# Mutating a minibinder against an alpha/beta fold hydrolase

A cysteine at the end of a target strand marks this site, which runs back along that strand to a neighbouring helix. The target is an alpha/beta fold hydrolase from a Chloroflexota bacterium, possibly one domain of it, and the binder is a 63-residue miniprotein.

Target sequence: MAVQFPSFESRTVTVDGINIHYVCGGSGPPLVLVHGLGSSAAVEFYYNLEPLAAHHRVLAIDLPGFGKSDKPVLKYTIDLFVKAVRDLMACEGLERAAVMGVSMGGRVALGLALDSPEMVERLVLACDG

Starting binder: MRREYETPVRLAGRRDAMREFLKDILERVEDPDIKEKIRDALERVSSSPDDVVVAEMVLRFRD

Every structure and outcome here comes from computation, with no assay behind it.

In the starting model, the binder's first strand pairs with the target's Leu123, Leu125 and Cys127. Its first helix and second strand lie against the target helix bearing Arg107, Leu110 and Leu114. All mutations are in the binder, and each mutant is made from, and compared with, the best design so far.

## The first strand and the helix beside it

Problem: Binder Thr7 rests on the target's Arg122 and Leu123, while Glu20 grazes its Arg107. Would T7E/E20Q be a gain or a loss for binding?

Solution: A large predicted loss, with no reliable placement of the binder. A charge beside Leu123 may be costly, but the two mutations cannot be separated.

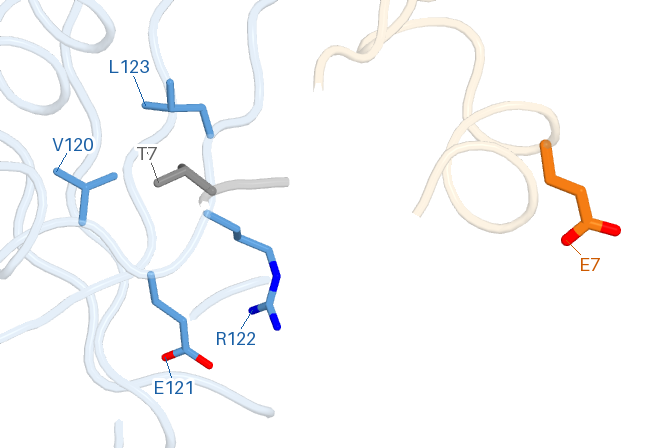
T7E overlaid on the earlier pose near Arg122 and Leu123, with the old side chain gray, the new one orange and target residues blue. Throughout, dashed lines are the polar contacts of just the one model drawn; the text follows the consensus of the predictions, so the two can differ.

Problem: Binder Pro8 lies against target Arg122 and makes a backbone hydrogen bond with Leu123. Does P8V favour binding or disfavour it?

Solution: It disfavours it in the prediction. Valine keeps the hydrogen bond but loses the Arg122 contact, suggesting that proline's ring fits this spot better.

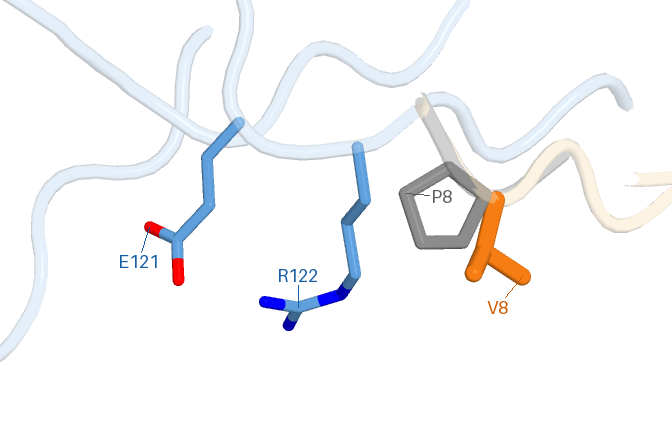
P8V beside target Glu121 and Arg122.

Problem: Binder Arg10 pairs through its backbone with target Leu123 and Leu125, and Phe21 sits against Gly106, Arg107, Leu125 and Cys127. Would R10K/F21Y help or hurt the interaction?

Solution: It is predicted to hurt badly, leaving no dependable pose. Tyrosine's hydroxyl may be hard to accommodate in that enclosed spot, though the lysine could also be responsible.

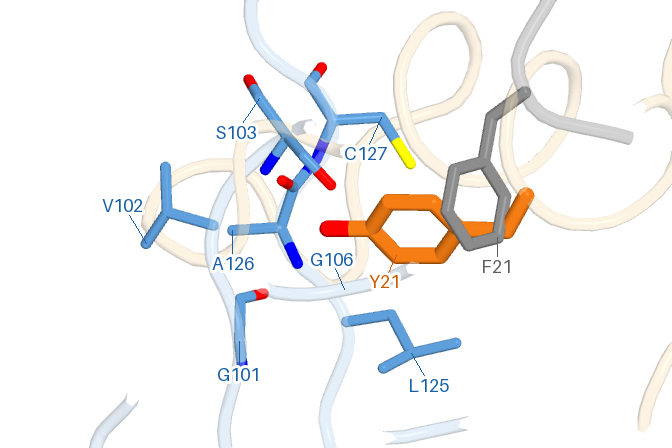
F21Y overlaid on the earlier pose among target Gly106, Leu125 and Cys127.

Problem: Does R10L undermine what the binder does well, given Arg10's backbone bonds to target Leu123 and Leu125?

Solution: No, it builds on it: predicted binding improves, and R10L is carried forward. The backbone bonds remain, and binder Arg28 comes near the like-charged target Arg107. Neither explains the gain, but leucine plausibly suits the nearby nonpolar target Val124.

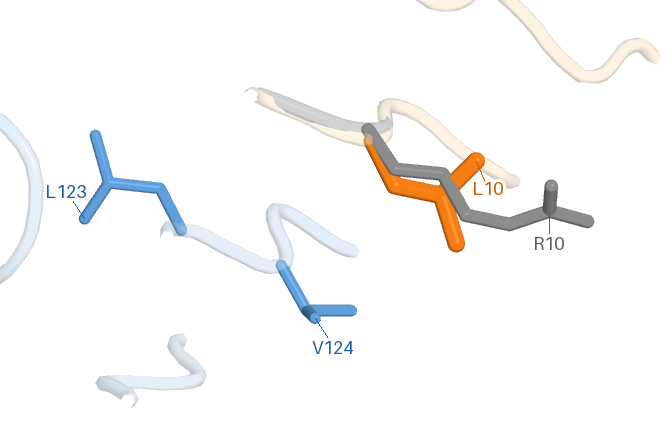
R10L beside target Leu123 and Val124.

Problem: Binder Leu10 now pairs with target Leu123 and Leu125. Would you expect L10Q to help the binder engage?

Solution: No, it should hinder engagement severely, and the model finds no trustworthy pose. Glutamine's polar amide probably suits Val124 poorly. Arginine's longer hydrocarbon stem may have been a partial substitute for leucine.

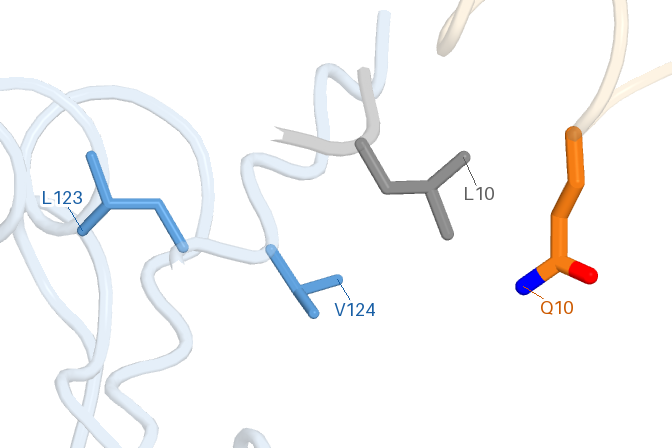
L10Q overlaid on the earlier pose near target Leu123 and Val124.

Problem: Binder Thr7 contacts target Arg122 and Leu123, and Ala12 makes backbone bonds to Leu125 and Cys127. Does T7E/A12W affect binding?

Solution: It seems to: predicted binding weakens greatly. Trp12 keeps the backbone bonds, but Glu7 only brushes target Arg96 and Glu121. Binder Tyr5 leaves Pro117 and Glu118, and Pro8 leaves Arg122. This loosening around position 7 casts suspicion on glutamate without clearing tryptophan.

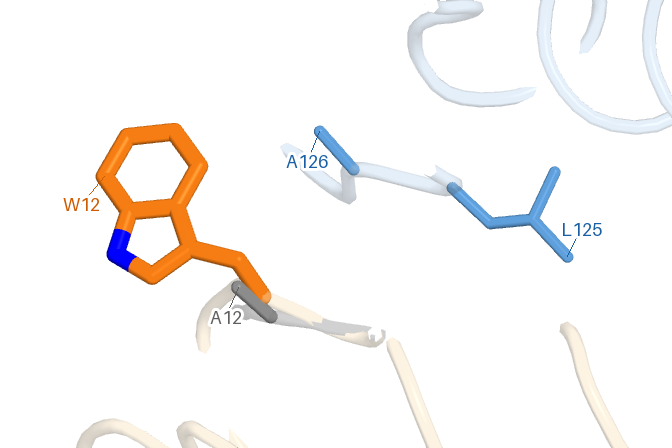
A12W beside target Leu125 and Ala126.

## Along the target's helix

Problem: Binder Phe61, on the second strand, covers target Ala113, Leu114 and Pro117. Would F61M be a gain or a loss?

Solution: Neither one, as modelled, so Phe61 stays. Methionine reaches the same residues, suggesting that this nonpolar patch does not need an aromatic ring.

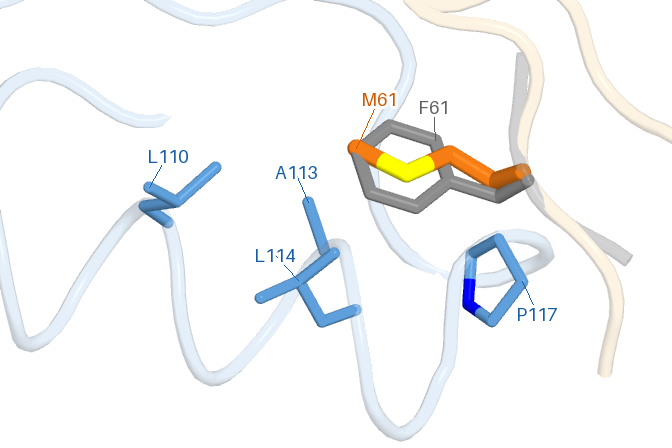
F61M against target Ala113, Leu114 and Pro117.

Problem: With binder Phe61 on that same patch, does F61N favour binding or disfavour it?

Solution: The prediction is that it disfavours it. Asparagine touches Pro117 and hydrogen-bonds to the backbone of Leu114, while binder Ile34 moves against Leu114. These contacts apparently do not repay the lost nonpolar cover.

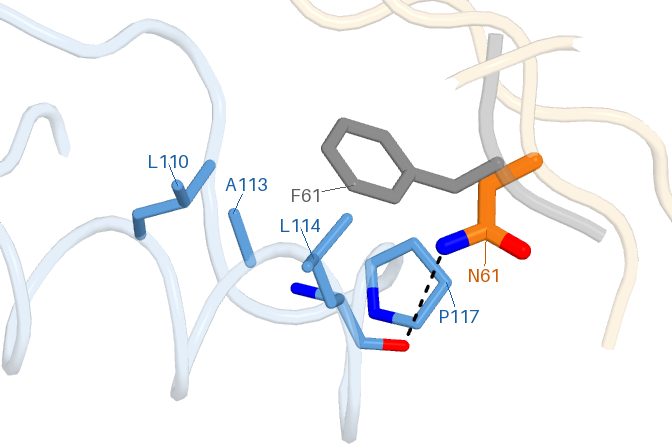
F61N near target Ala113, Leu114 and Pro117.

Problem: Ile25, in the binder's first helix, leans on target Leu110. Would I25E help or hurt?

Solution: Neither, really, in the prediction, and Ile25 stays. Glutamate still touches Leu110 and forms a salt bridge with Arg107, while binder Asp24 loses its own. Binder Arg28 bonds to Arg107's backbone and Val29 meets Leu114, but Ala17 leaves Cys127. The exchanges seem to cancel.

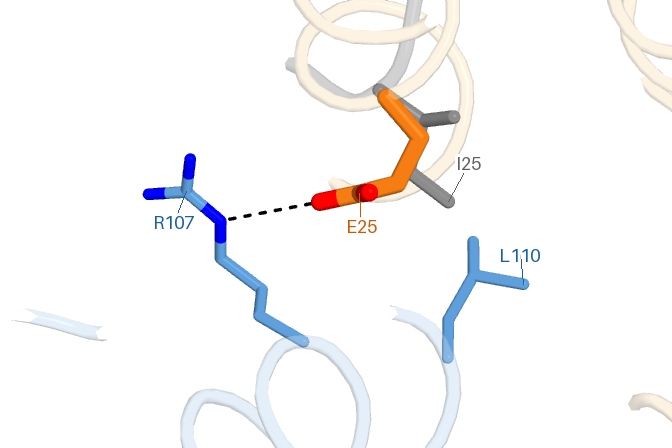
I25E beside target Arg107 and Leu110.

## The paired strands

Problem: Binder Arg14 ends the strand pairing with a backbone bond to target Cys127. Does R14G undermine the best design so far?

Solution: No, its predicted binding keeps pace, though it is not adopted. Glycine only skims Cys127 and Gly129, and binder Ala17 loses Cys127. These contacts appear dispensable.

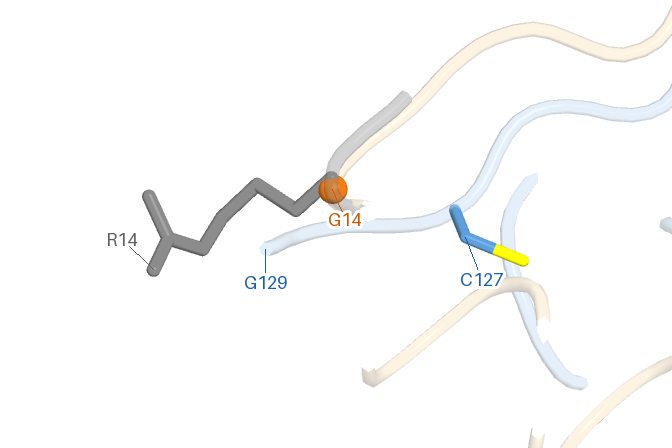
R14G near target Cys127 and Gly129.

Problem: Binder Leu10 pairs with target Leu123 and Leu125, and Asp24 forms a salt bridge with Arg107. Would you expect L10P/D24N to help?

Solution: No, it should hinder engagement greatly, with no credible pose emerging. Proline lacks the backbone NH used in strand pairing, making it the likelier cause, although asparagine also removes a charge.

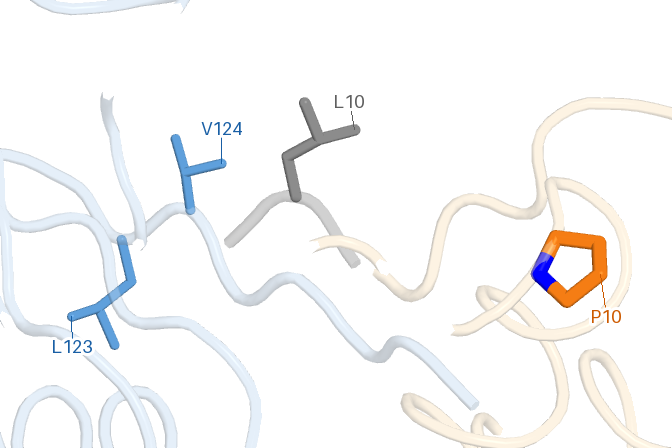
L10P overlaid on the earlier pose near target Leu123 and Val124.

Problem: Does L10A, at the binder leucine paired with target Leu123 and Leu125, affect binding?

Solution: It seems to: modelled binding weakens sharply and the pose becomes uncertain. Alanine can make the same backbone bonds, so the side chain's nonpolar bulk probably matters.

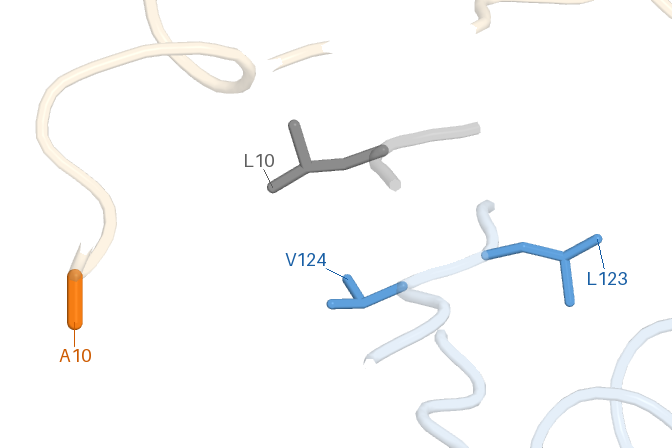
L10A overlaid on the earlier pose near target Leu123 and Val124.

Problem: Binder Pro8 touches target Arg122 and bonds to Leu123, while Met18 rests on Cys127. Would P8E/M18W be a gain or a loss?

Solution: A large predicted loss, without a reliable pose. Glutamate might have paired with Arg122, but it removes the proline ring, and tryptophan may crowd Cys127. Either could be at fault.

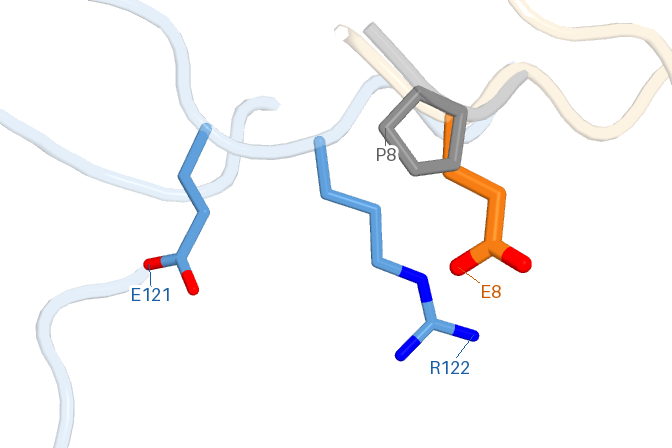
P8E beside target Glu121 and Arg122.

## The helix patch and the strand edge

Problem: Binder Phe61 spans target Ala113, Leu114 and Pro117. Does F61W favour binding or disfavour it?

Solution: It disfavours it, according to the model. Tryptophan touches the same residues, so the contacts give no explanation; its larger ring may fit less comfortably.

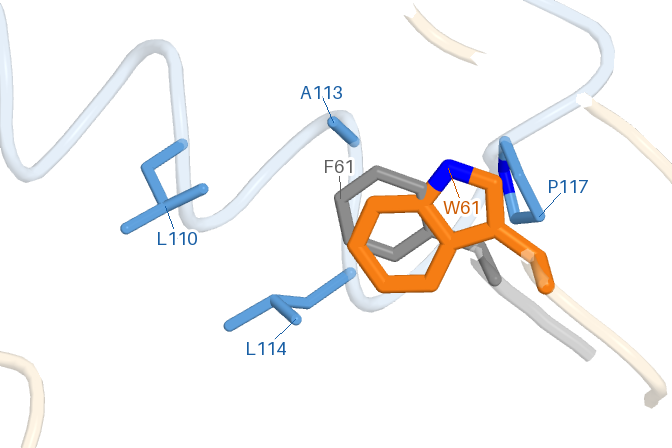
F61W against target Ala113, Leu114 and Pro117.

Problem: Binder Arg14 makes a backbone bond with target Cys127. Would R14F help or hurt?

Solution: It is predicted to hurt greatly, and the binder is no longer placed with confidence. Since glycine is tolerated, losing arginine is an unlikely cause. A rigid, nonpolar ring may disturb the end of the strand.

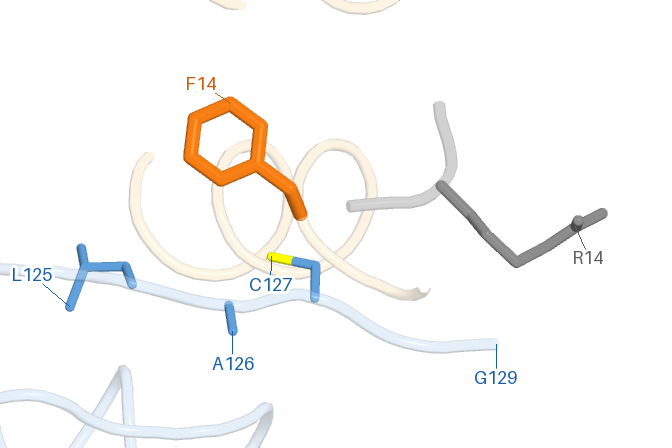
R14F overlaid on the earlier pose near target Cys127 and Gly129.

Problem: Does L10S undermine what binder Leu10 achieves in pairing with target Leu123 and Leu125?

Solution: Yes, it undermines predicted binding severely, and no convincing pose remains. Serine is both small and polar, combining the apparent drawbacks of alanine and glutamine.

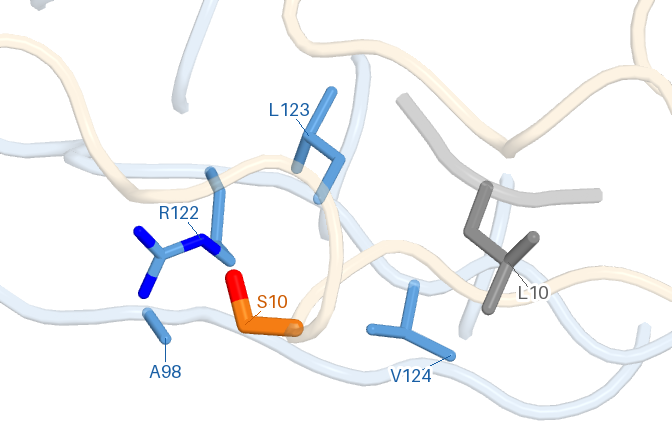
L10S overlaid on the earlier pose near target Leu123 and Val124.

Problem: Binder Arg14 bonds to target Cys127, and Met18 lies against it. Would you expect R14I/M18F to help?

Solution: No, it should hinder engagement badly, with the pose left unresolved. Stiffer nonpolar side chains may crowd the cysteine, but neither mutation is tested alone.

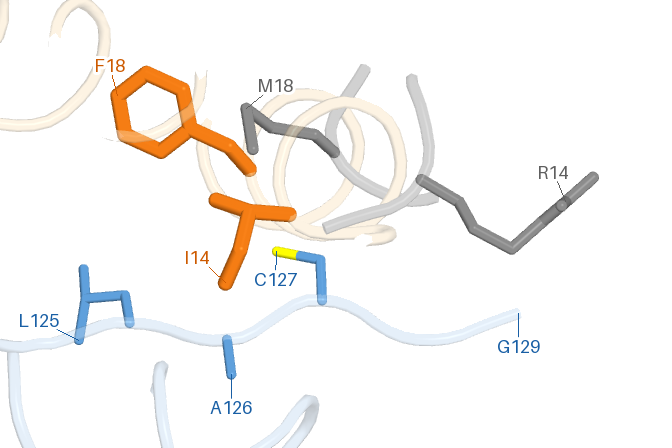
R14I/M18F overlaid on the earlier pose near target Leu125, Cys127 and Gly129.

Problem: Binder Thr7 touches target Arg122 and Leu123, and Phe61 covers Ala113, Leu114 and Pro117. Does T7I/F61V affect binding?

Solution: It seems to: predicted binding improves, and both mutations are carried forward. Ile7 keeps threonine's contacts and adds Ala113, Pro117 and Val120, while Val61 retains Leu114 and Pro117. Isoleucine may fill space that the smaller valine frees, so the credit belongs to the pair.

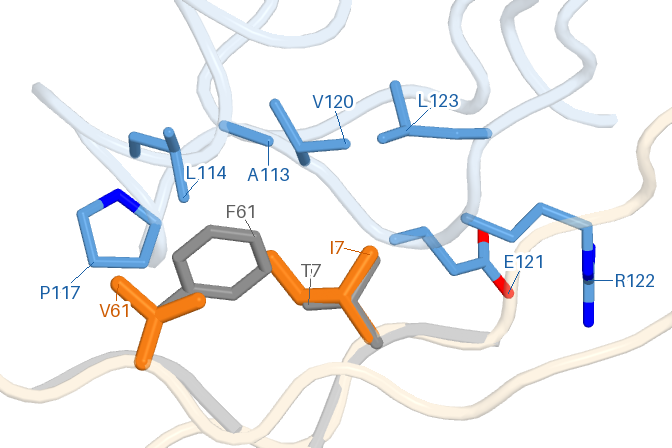
T7I/F61V among target Ala113, Leu114, Pro117, Val120, Arg122 and Leu123.

Problem: Binder Leu11 rests on target Leu125, and Ala12 makes backbone bonds to Leu125 and Cys127. Would L11I/A12K be a gain or a loss?

Solution: A predicted loss. Both positions keep their contacts and binder Asp24 settles against Arg107, but Ile7 loses Leu123 and Leu10 loses Val124. The strand seems to shift, through either mutation or both.

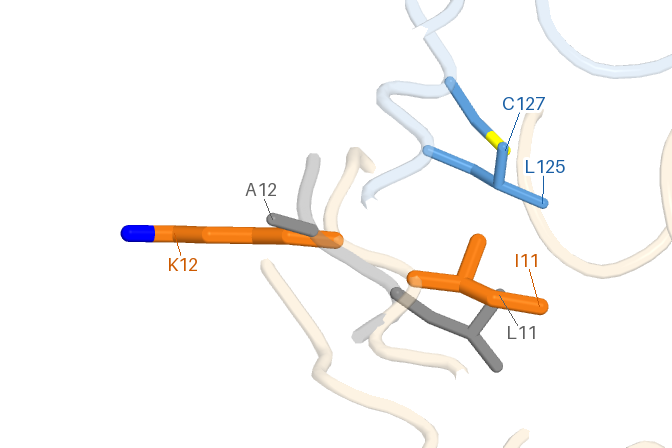
L11I/A12K beside target Leu125 and Cys127.

## What the target wants from a binder

The best design overall is T7I/R10L/F61V, predicted to bind far better than the start, with a confidently modelled interface.

Final binder: MRREYEIPVLLAGRRDAMREFLKDILERVEDPDIKEKIRDALERVSSSPDDVVVAEMVLRVRD

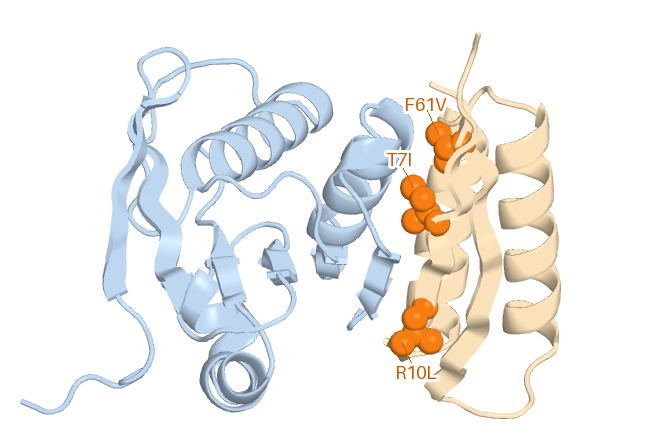
The final complex, with the target pale blue, the binder pale orange and the side chains that differ from the start as orange spheres.

The predictions favour a binder strand whose backbone, at positions 8, 10 and 12, pairs with target Leu123, Leu125 and Cys127. Position 10 is especially demanding. Leucine, which lies against target Val124 in the final model, does best, arginine is workable, and alanine, serine and glutamine fare far worse. Proline is preferred to valine at position 8, against target Arg122.

Around target Ala113, Leu114 and Pro117, the predictions favour nonpolar side chains of moderate size, with binder Ile7 and Val61 the best pairing tried. Position 61 also accepts phenylalanine or methionine, while asparagine and tryptophan cost predicted binding. Binder Val9, Leu11, Met18 and Phe21 supply further nonpolar cover over target Leu125 and Cys127, though none is tested alone. Binder position 25 tolerates glutamate, and position 14 tolerates glycine.

The models argue against phenylalanine at binder position 14. Less certainly, because these appear only in double mutants, they also discourage glutamate at 7, proline at 10, aromatic rings at 18 and tyrosine at 21.